Client: A glutamate sits among nonpolar side chains on a helix of my target, bacterial NADH-quinone oxidoreductase subunit C.

The target sequence is: MAKVIDRQALVGELNKKFGDCAEIFEDNTNQSIKVKPDKLVEVMLELRDNPDYDFKVLMNLSSVDYPENFTVVYHLNSLTHLHKLTVKVELDKANPQVPSITSVWNAANVQEREVYDLMGIVFTGHPNLKRILLADDFVGHPLRKDFKMQA

My starting minibinder is: NPDVDANIRMVRVLVRIIVQKYKAKKAAAGDDDMEDIEELGRQSLRQQRKAAKVLDEVKKIKDPLAIFAKLSKMLAELSAFLRNVLNQPSPHN

Modelled complex:
């Protein structure tokens, strides 16, 4: 039976360690936090490496086109504590950049390329960030709500 | 739930890319490729039917985390089919 992580305690400890980097994100799952892009790698290393958290598994990396932002969504799993955690990073649509987390989990490599390809989010520091699903000369990002698919 | 809707949208986008890439490979195929193209067609249709079934199944699920798990598995499968099968050159090309 999966246990619900204490997000208040988690956010408190992260903010103590890294300064004002995280807050609870309300999305009806009780498992989401929001993290600032410039603190993302530090937070993810803490979530992976601290034995109290031990999030060794990146289950899924996706993105959402909200009216006011693009949001990258990371689904994490700790098999030792049987915890799940969702980390969200809100990005400015005019310049949607976030640090790559390939240095934290190898599983992020392909998934960051998929999000780059379909949504146009740049993962800074990714070792090979180019299209992986669509052709190199394809114009646009079909996951965006304002994209029109050509017949 | 916008997060669920976004993942459903991605399933539909990947299926559409599969259809478009299969059509392109079929159009470029010569007579020597026809058995390979027919097998690719069966594989592509199987992916399409599986995706449709998953999208129907998630309508019956209330828990967003369970929906995400199911959609995530389907997305990984569709992506792998595109990367490992449709985006590879034909053995006769």
């Amino acid at each position: 039976m999966a246990k619900v992580i204490d997000r208040q305690a988690l956010v408190g400890e992260l903010n103590k360690k890294f300064g004002d980097c995280a807050e609870i994100f309300e999305d009806n799952t009780n498992q989401s936090i929001k993290v600032k892009p410039d603190k993302l790698v530090e937070v993810m290393l803490e979530l992976r490496d601290n034995p109290d958290y031990d999030f060794k598994v990146l289950m899924n990396l996706s993105s959402v086109d909200y009216p006011e932002n693009f949001t990258v969504v990371y689904h994490l799993n700790s098999l030792t504590h049987l915890h799940k955690l969702t980390v969200k990073v809100e990005l400015d649509k005019a310049n949607p950049q976030v640090p790559s987390i390939t240095s934290v989990w190898n599983a992020a490599n392909v998934q960051e390329r998929e999000v780059y390809d379909l949504m146009g989010i740049v993962f800074t520091g990714h070792p090979n960030l180019k299209r992986i699903l669509l052709a190199d000369d394809f114009v646009g990002h079909p996951l965006r709500k304002d994209f029109k698919m050509q017949a | 739930n916008p997060d669920v809707d976004a993942n459903i949208r991605m399933v539909r986008v990947l299926v559409r890319i599969i259809v478009q890439k299969y059509k392109a490979k079929k159009a470029a195929a010569g007579d020597d490729d026809m058995e390979d193209i027919e097998e690719l067609g069966r594989q592509s249709l199987r992916q399409q039917r599986k995706a449709a079934k998953v999208l129907d199944e998630v309508k019956k699920i209330k828990d967003p985390l369970a929906i995400f798990a199911k959609l995530s598995k389907m997305l990984a499968e569709l992506s792998a089919f595109l990367r490992n099968v449709l985006n590879q050159p034909s053995p006769h090309n």

Consultant: That is E114. The binder's first and third helices cover it and the nearby strands and loops. None of these binders has been made or assayed, so structures and binding effects alike are predictions.

Client: Binder D3 hydrogen-bonds to target Y66 and forms a salt bridge with K88, but lies near the like-charged D27. Might D3F be expected to bind more poorly?

Consultant: Yes, far poorer binding is expected. No reliable bound arrangement emerges, so the new contacts are unknown. Presumably the aspartate's polar interactions outweigh any repulsion, or the ring is too bulky.

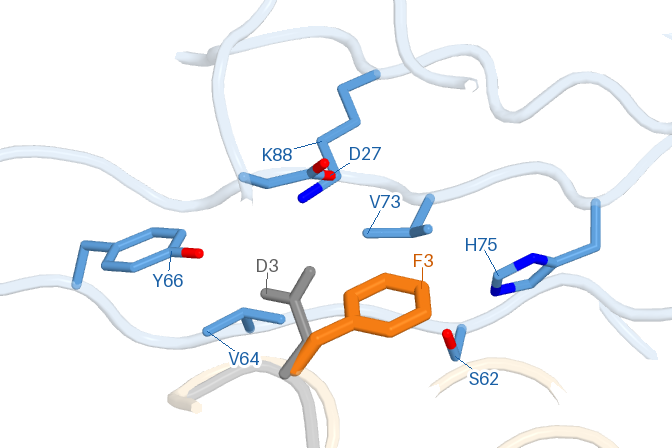
D3F laid onto the earlier pose near target D27, Y66 and K88, with the old side chain gray, the new one orange and target residues blue. Throughout, dashed lines are the polar contacts of just the one model drawn; the text counts only contacts that most of the models share.

Client: Binder R9 hydrogen-bonds to the target backbone at P142, L143 and R144, and rests against L143. What would you expect from R9L?

Consultant: Expect much weaker binding. The binder again cannot be placed with confidence. Leucine's side chain donates no hydrogen bonds, so an anchor on this loop is probably lost.

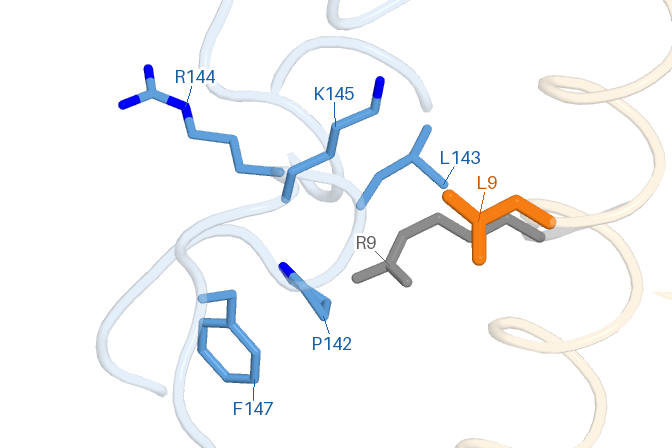
R9L beside target P142, L143 and R144.

Client: Binder N87 hydrogen-bonds to the backbone of target I132. Does N87V leave binding unchanged?

Consultant: No, predicted binding goes down. Valine only grazes target I132 and L133, apparently too little to repay the lost bond.

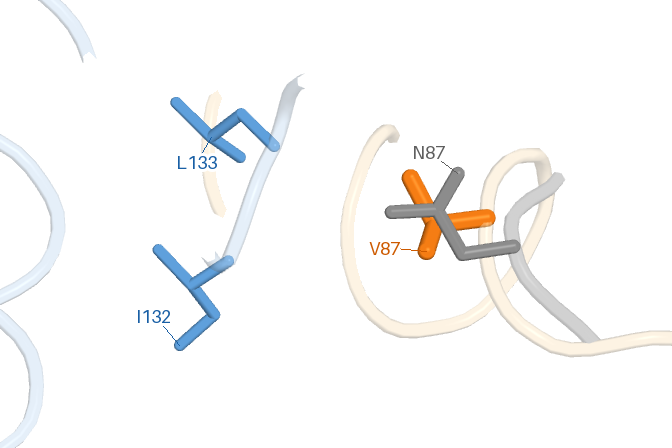
N87V beside target I132 and L133.

Client: So if I introduce N87D at that same backbone contact, does binding go down?

Consultant: Yes, it drops sharply in the prediction. Aspartate hardly reaches target I132. Like valine, it lacks asparagine's side-chain donor, and its charge may also repel backbone carbonyls. The starting design stays in place.

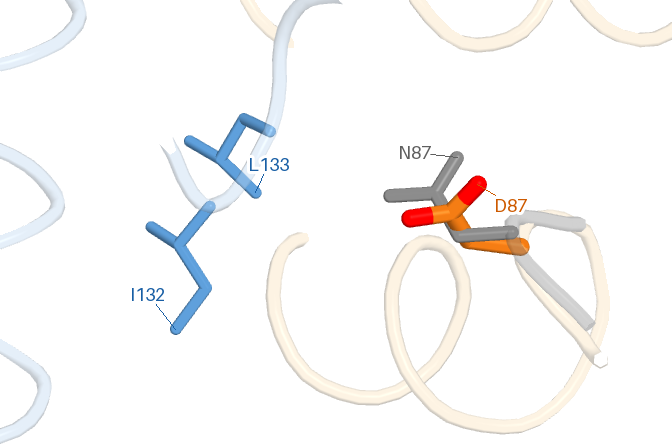
N87D beside target I132 and L133.

Client: Binder L75, on the third helix, has no consistent target contact. Gain, loss or no change from L75R?

Consultant: A predicted gain, making this the best design so far. Arginine forms a salt bridge with target E114 and hydrogen-bonds to N60 and the L61 backbone. Its length and charge seem to engage polar groups that leucine cannot use. Binder L14 also settles against target L133.

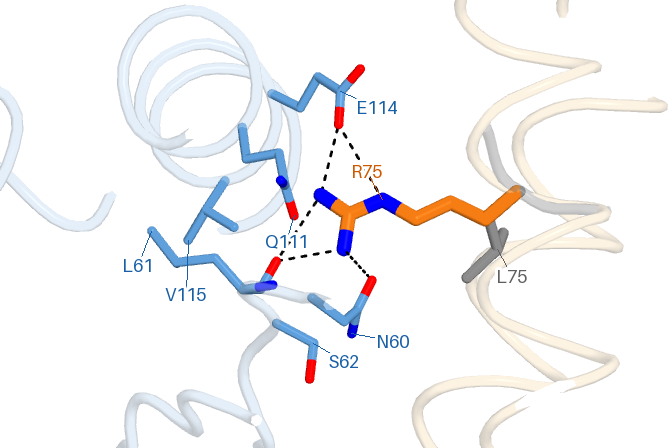
L75R among target N60, L61 and E114.

Client: Binder R83 lies against target V110 and I132 and also pairs with E114. Suppose R83E is added. What happens to binding?

Consultant: It is predicted to weaken greatly, so R83 stays. Glutamate merely brushes target I132, and a new contact between binder L65 and target K84 does not compensate. The likely cause is lost packing plus a negative charge near E114.

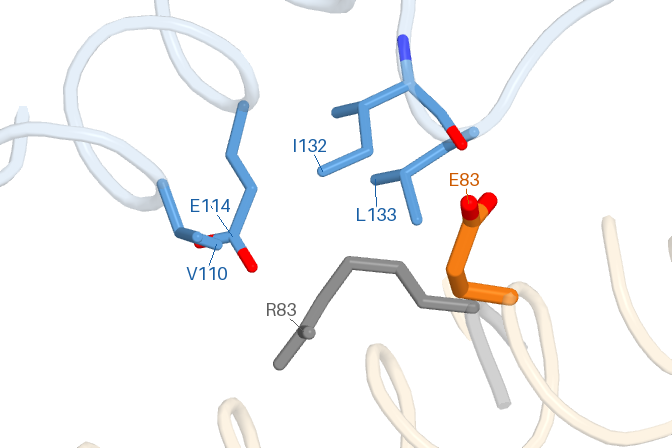
R83E near target V110, E114 and I132.

Client: On the first helix, binder R16 leans on target M149. Might R16W be expected to bind more poorly?

Consultant: No, better binding is expected, and the swap joins L75R in the best design so far. Tryptophan contacts target F138, F147 and M149 and hydrogen-bonds to the Q150 backbone. Its broad ring plausibly suits this aromatic patch. Binder R9 also gains a bond to the target's F147 backbone, and binder V13 meets M149.

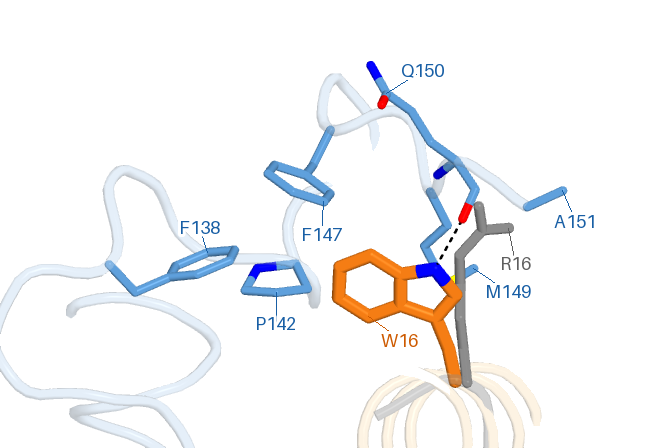
R16W with target F138, F147, M149 and Q150.

Client: Binder Q20 only skims target Q150 and A151. What would you expect from Q20M?

Consultant: Expect roughly unchanged binding. Methionine skims target L134 and F138 instead, seemingly trading one marginal contact for another. Binder W16 picks up target P142, while binder L65 loses target Q31. The swap is not kept.

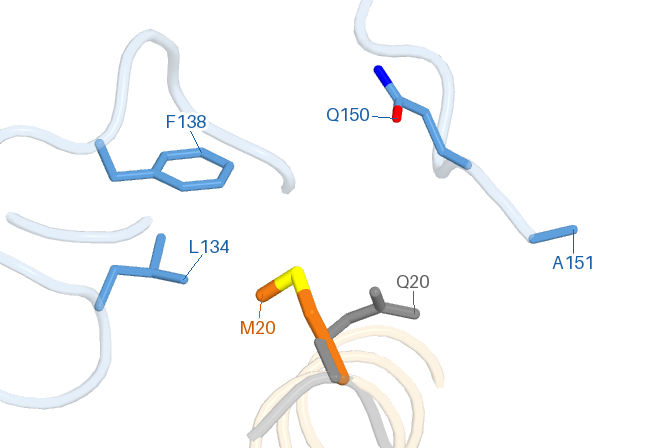
Q20M near target L134, F138, Q150 and A151.

Client: Binder S72 sits against target N60, hydrogen-bonding to it and to the M59 backbone. Does S72T leave binding unchanged?

Consultant: Yes, essentially unchanged in the prediction. Threonine still touches N60 but loses the hydrogen bonds, suggesting they add little. Binder L65 again leaves target Q31. S72 stays.

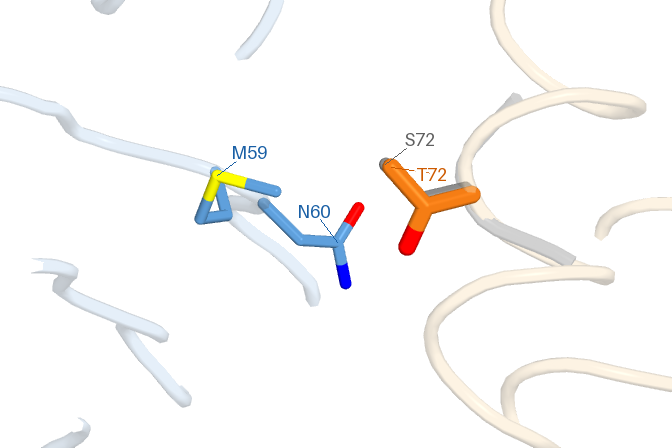
S72T beside target M59 and N60.

Client: Binder N1, at the chain's tip, hydrogen-bonds to target N28. If I introduce N1G, does binding go down?

Consultant: No, computed binding holds steady. Glycine has no lasting contact, and binder L65 loses target Q31 here too. A bond at a flexible end is probably worth little. This swap is also left out.

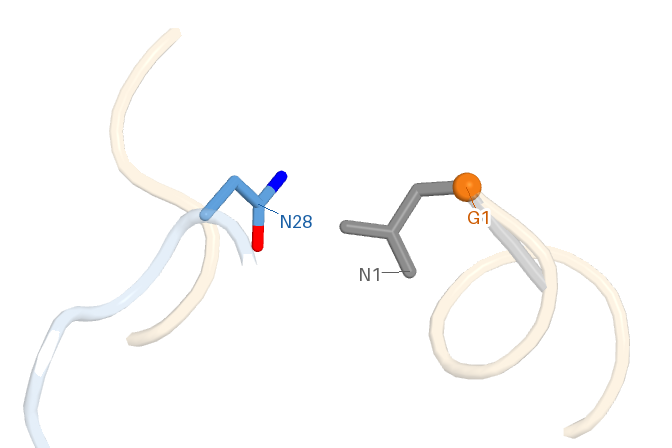
N1G near target N28.

Client: Binder F68, on the third helix, rests on H75 in a target strand. Gain, loss or no change from F68I?

Consultant: A predicted gain, carried into the best design so far with L75R+R16W. Isoleucine touches target N60 as well as H75, and binder A69 reaches target M59, though binder D3 loses its bond to target Y66. A smaller side chain may let the helix seat more comfortably.

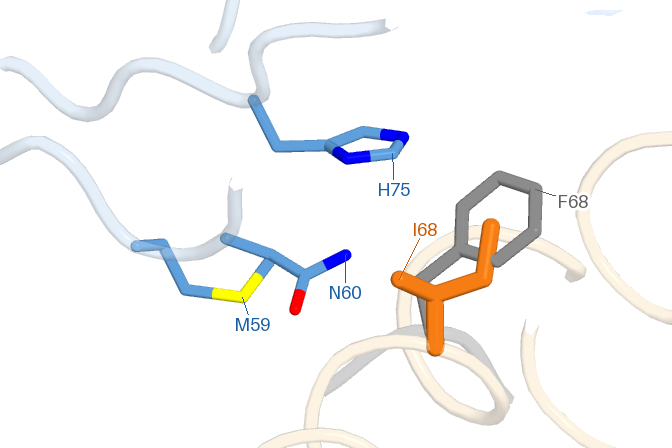
F68I facing target M59, N60 and H75.

Client: Binder L82 presses against target L133. Suppose L82Y is introduced. What happens?

Consultant: Little change is predicted, so L82 stays. Tyrosine keeps that contact and hydrogen-bonds to the L133 backbone, while binder I17 also meets L133. However, binder K21 and N87 lose their backbone bonds to this target loop, so gains and losses may cancel.

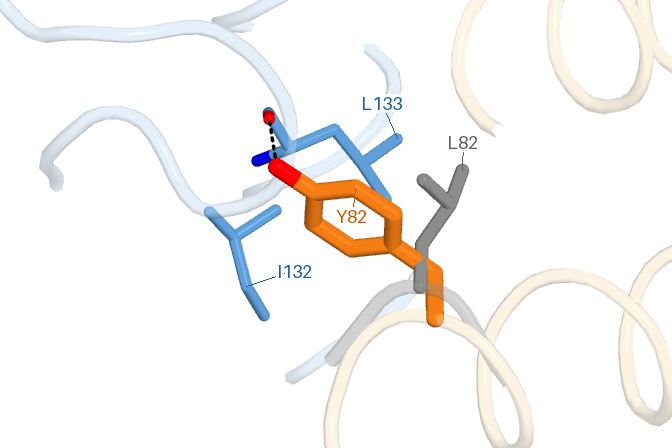
L82Y beside target I132 and L133.

Client: At that same contact with target L133, might L82I be expected to bind more poorly?

Consultant: No, similar binding is expected. Isoleucine covers L133 too, suggesting that several nonpolar shapes serve here. Leucine is retained.

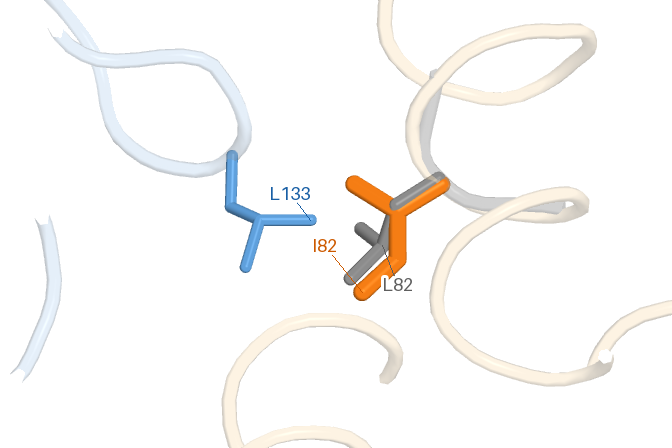
L82I beside target L133.

Client: Binder R12 makes only glancing contact with target M149. What would you expect from a trial of R12K?

Consultant: Expect about the same binding. Lysine keeps the charge and the faint contact, so the target probably sees little difference. R12 stays.

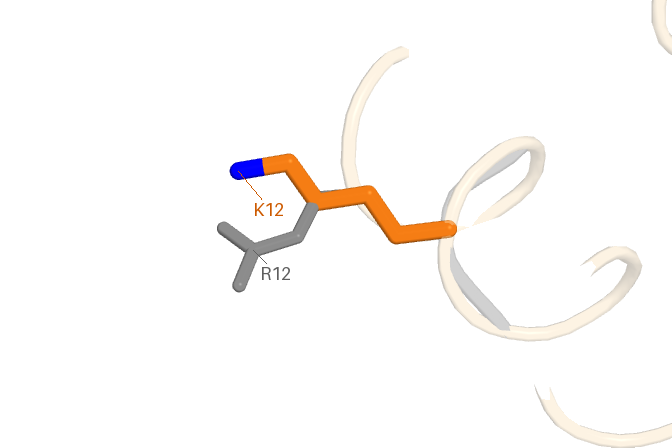
R12K, with no target residue close enough to be drawn.

Client: Binder I68 touches target N60 and H75. Does I68T leave binding unchanged?

Consultant: Yes, predicted binding is about the same, and I68 stays. Threonine touches only H75, so the N60 contact alone is unlikely to explain isoleucine's advantage over phenylalanine. The compact, branched shape it shares with threonine is a more consistent explanation.

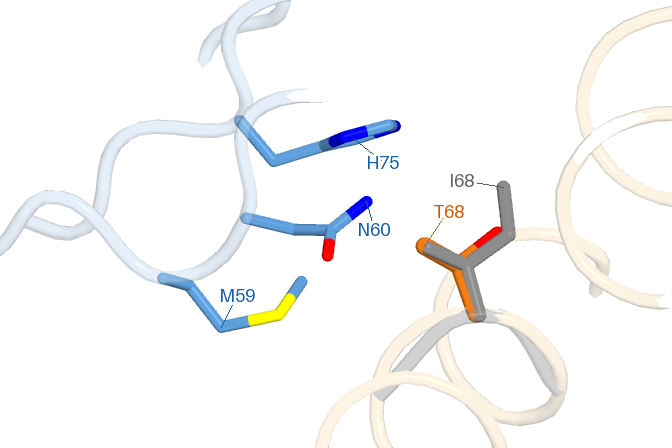
I68T facing target M59, N60 and H75.

Client: Which design is best overall?

Consultant: R16W+F68I+L75R, which has a confidently modelled interface and is predicted to bind far better than the start.

Its sequence is: NPDVDANIRMVRVLVWIIVQKYKAKKAAAGDDDMEDIEELGRQSLRQQRKAAKVLDEVKKIKDPLAIIAKLSKMRAELSAFLRNVLNQPSPHN

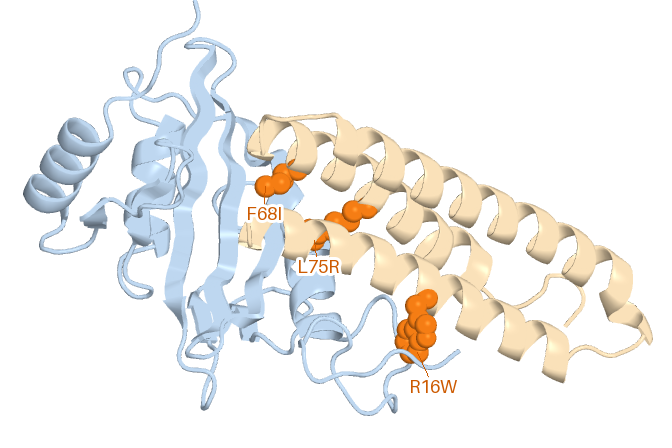
The whole final complex, with the target pale blue, the binder pale orange and the side chains of R16W+F68I+L75R as orange spheres.

Client: What does this target want from a binder?

Consultant: On the binder's first helix, the predictions favor aspartate at 3 beside target K88, arginine at 9 bonding to the loop backbone around target L143, and tryptophan at 16 against target F138, F147 and M149. Binder M10, V13 and I17 supply nonpolar packing, though no trial varies them.

On the third helix, they favor a compact side chain at 68, arginine at 75 reaching target E114, a side chain at 82 that covers target L133, arginine over glutamate at 83, and a hydrogen-bond donor such as asparagine at 87. Binder positions 1, 12, 20 and 72 tolerate the swaps tried.

The predictions argue against phenylalanine at binder positions 3 and 68, removing the donors at 9 and 87, and placing acidic side chains at 83 or 87, near target E114 and the I132 backbone.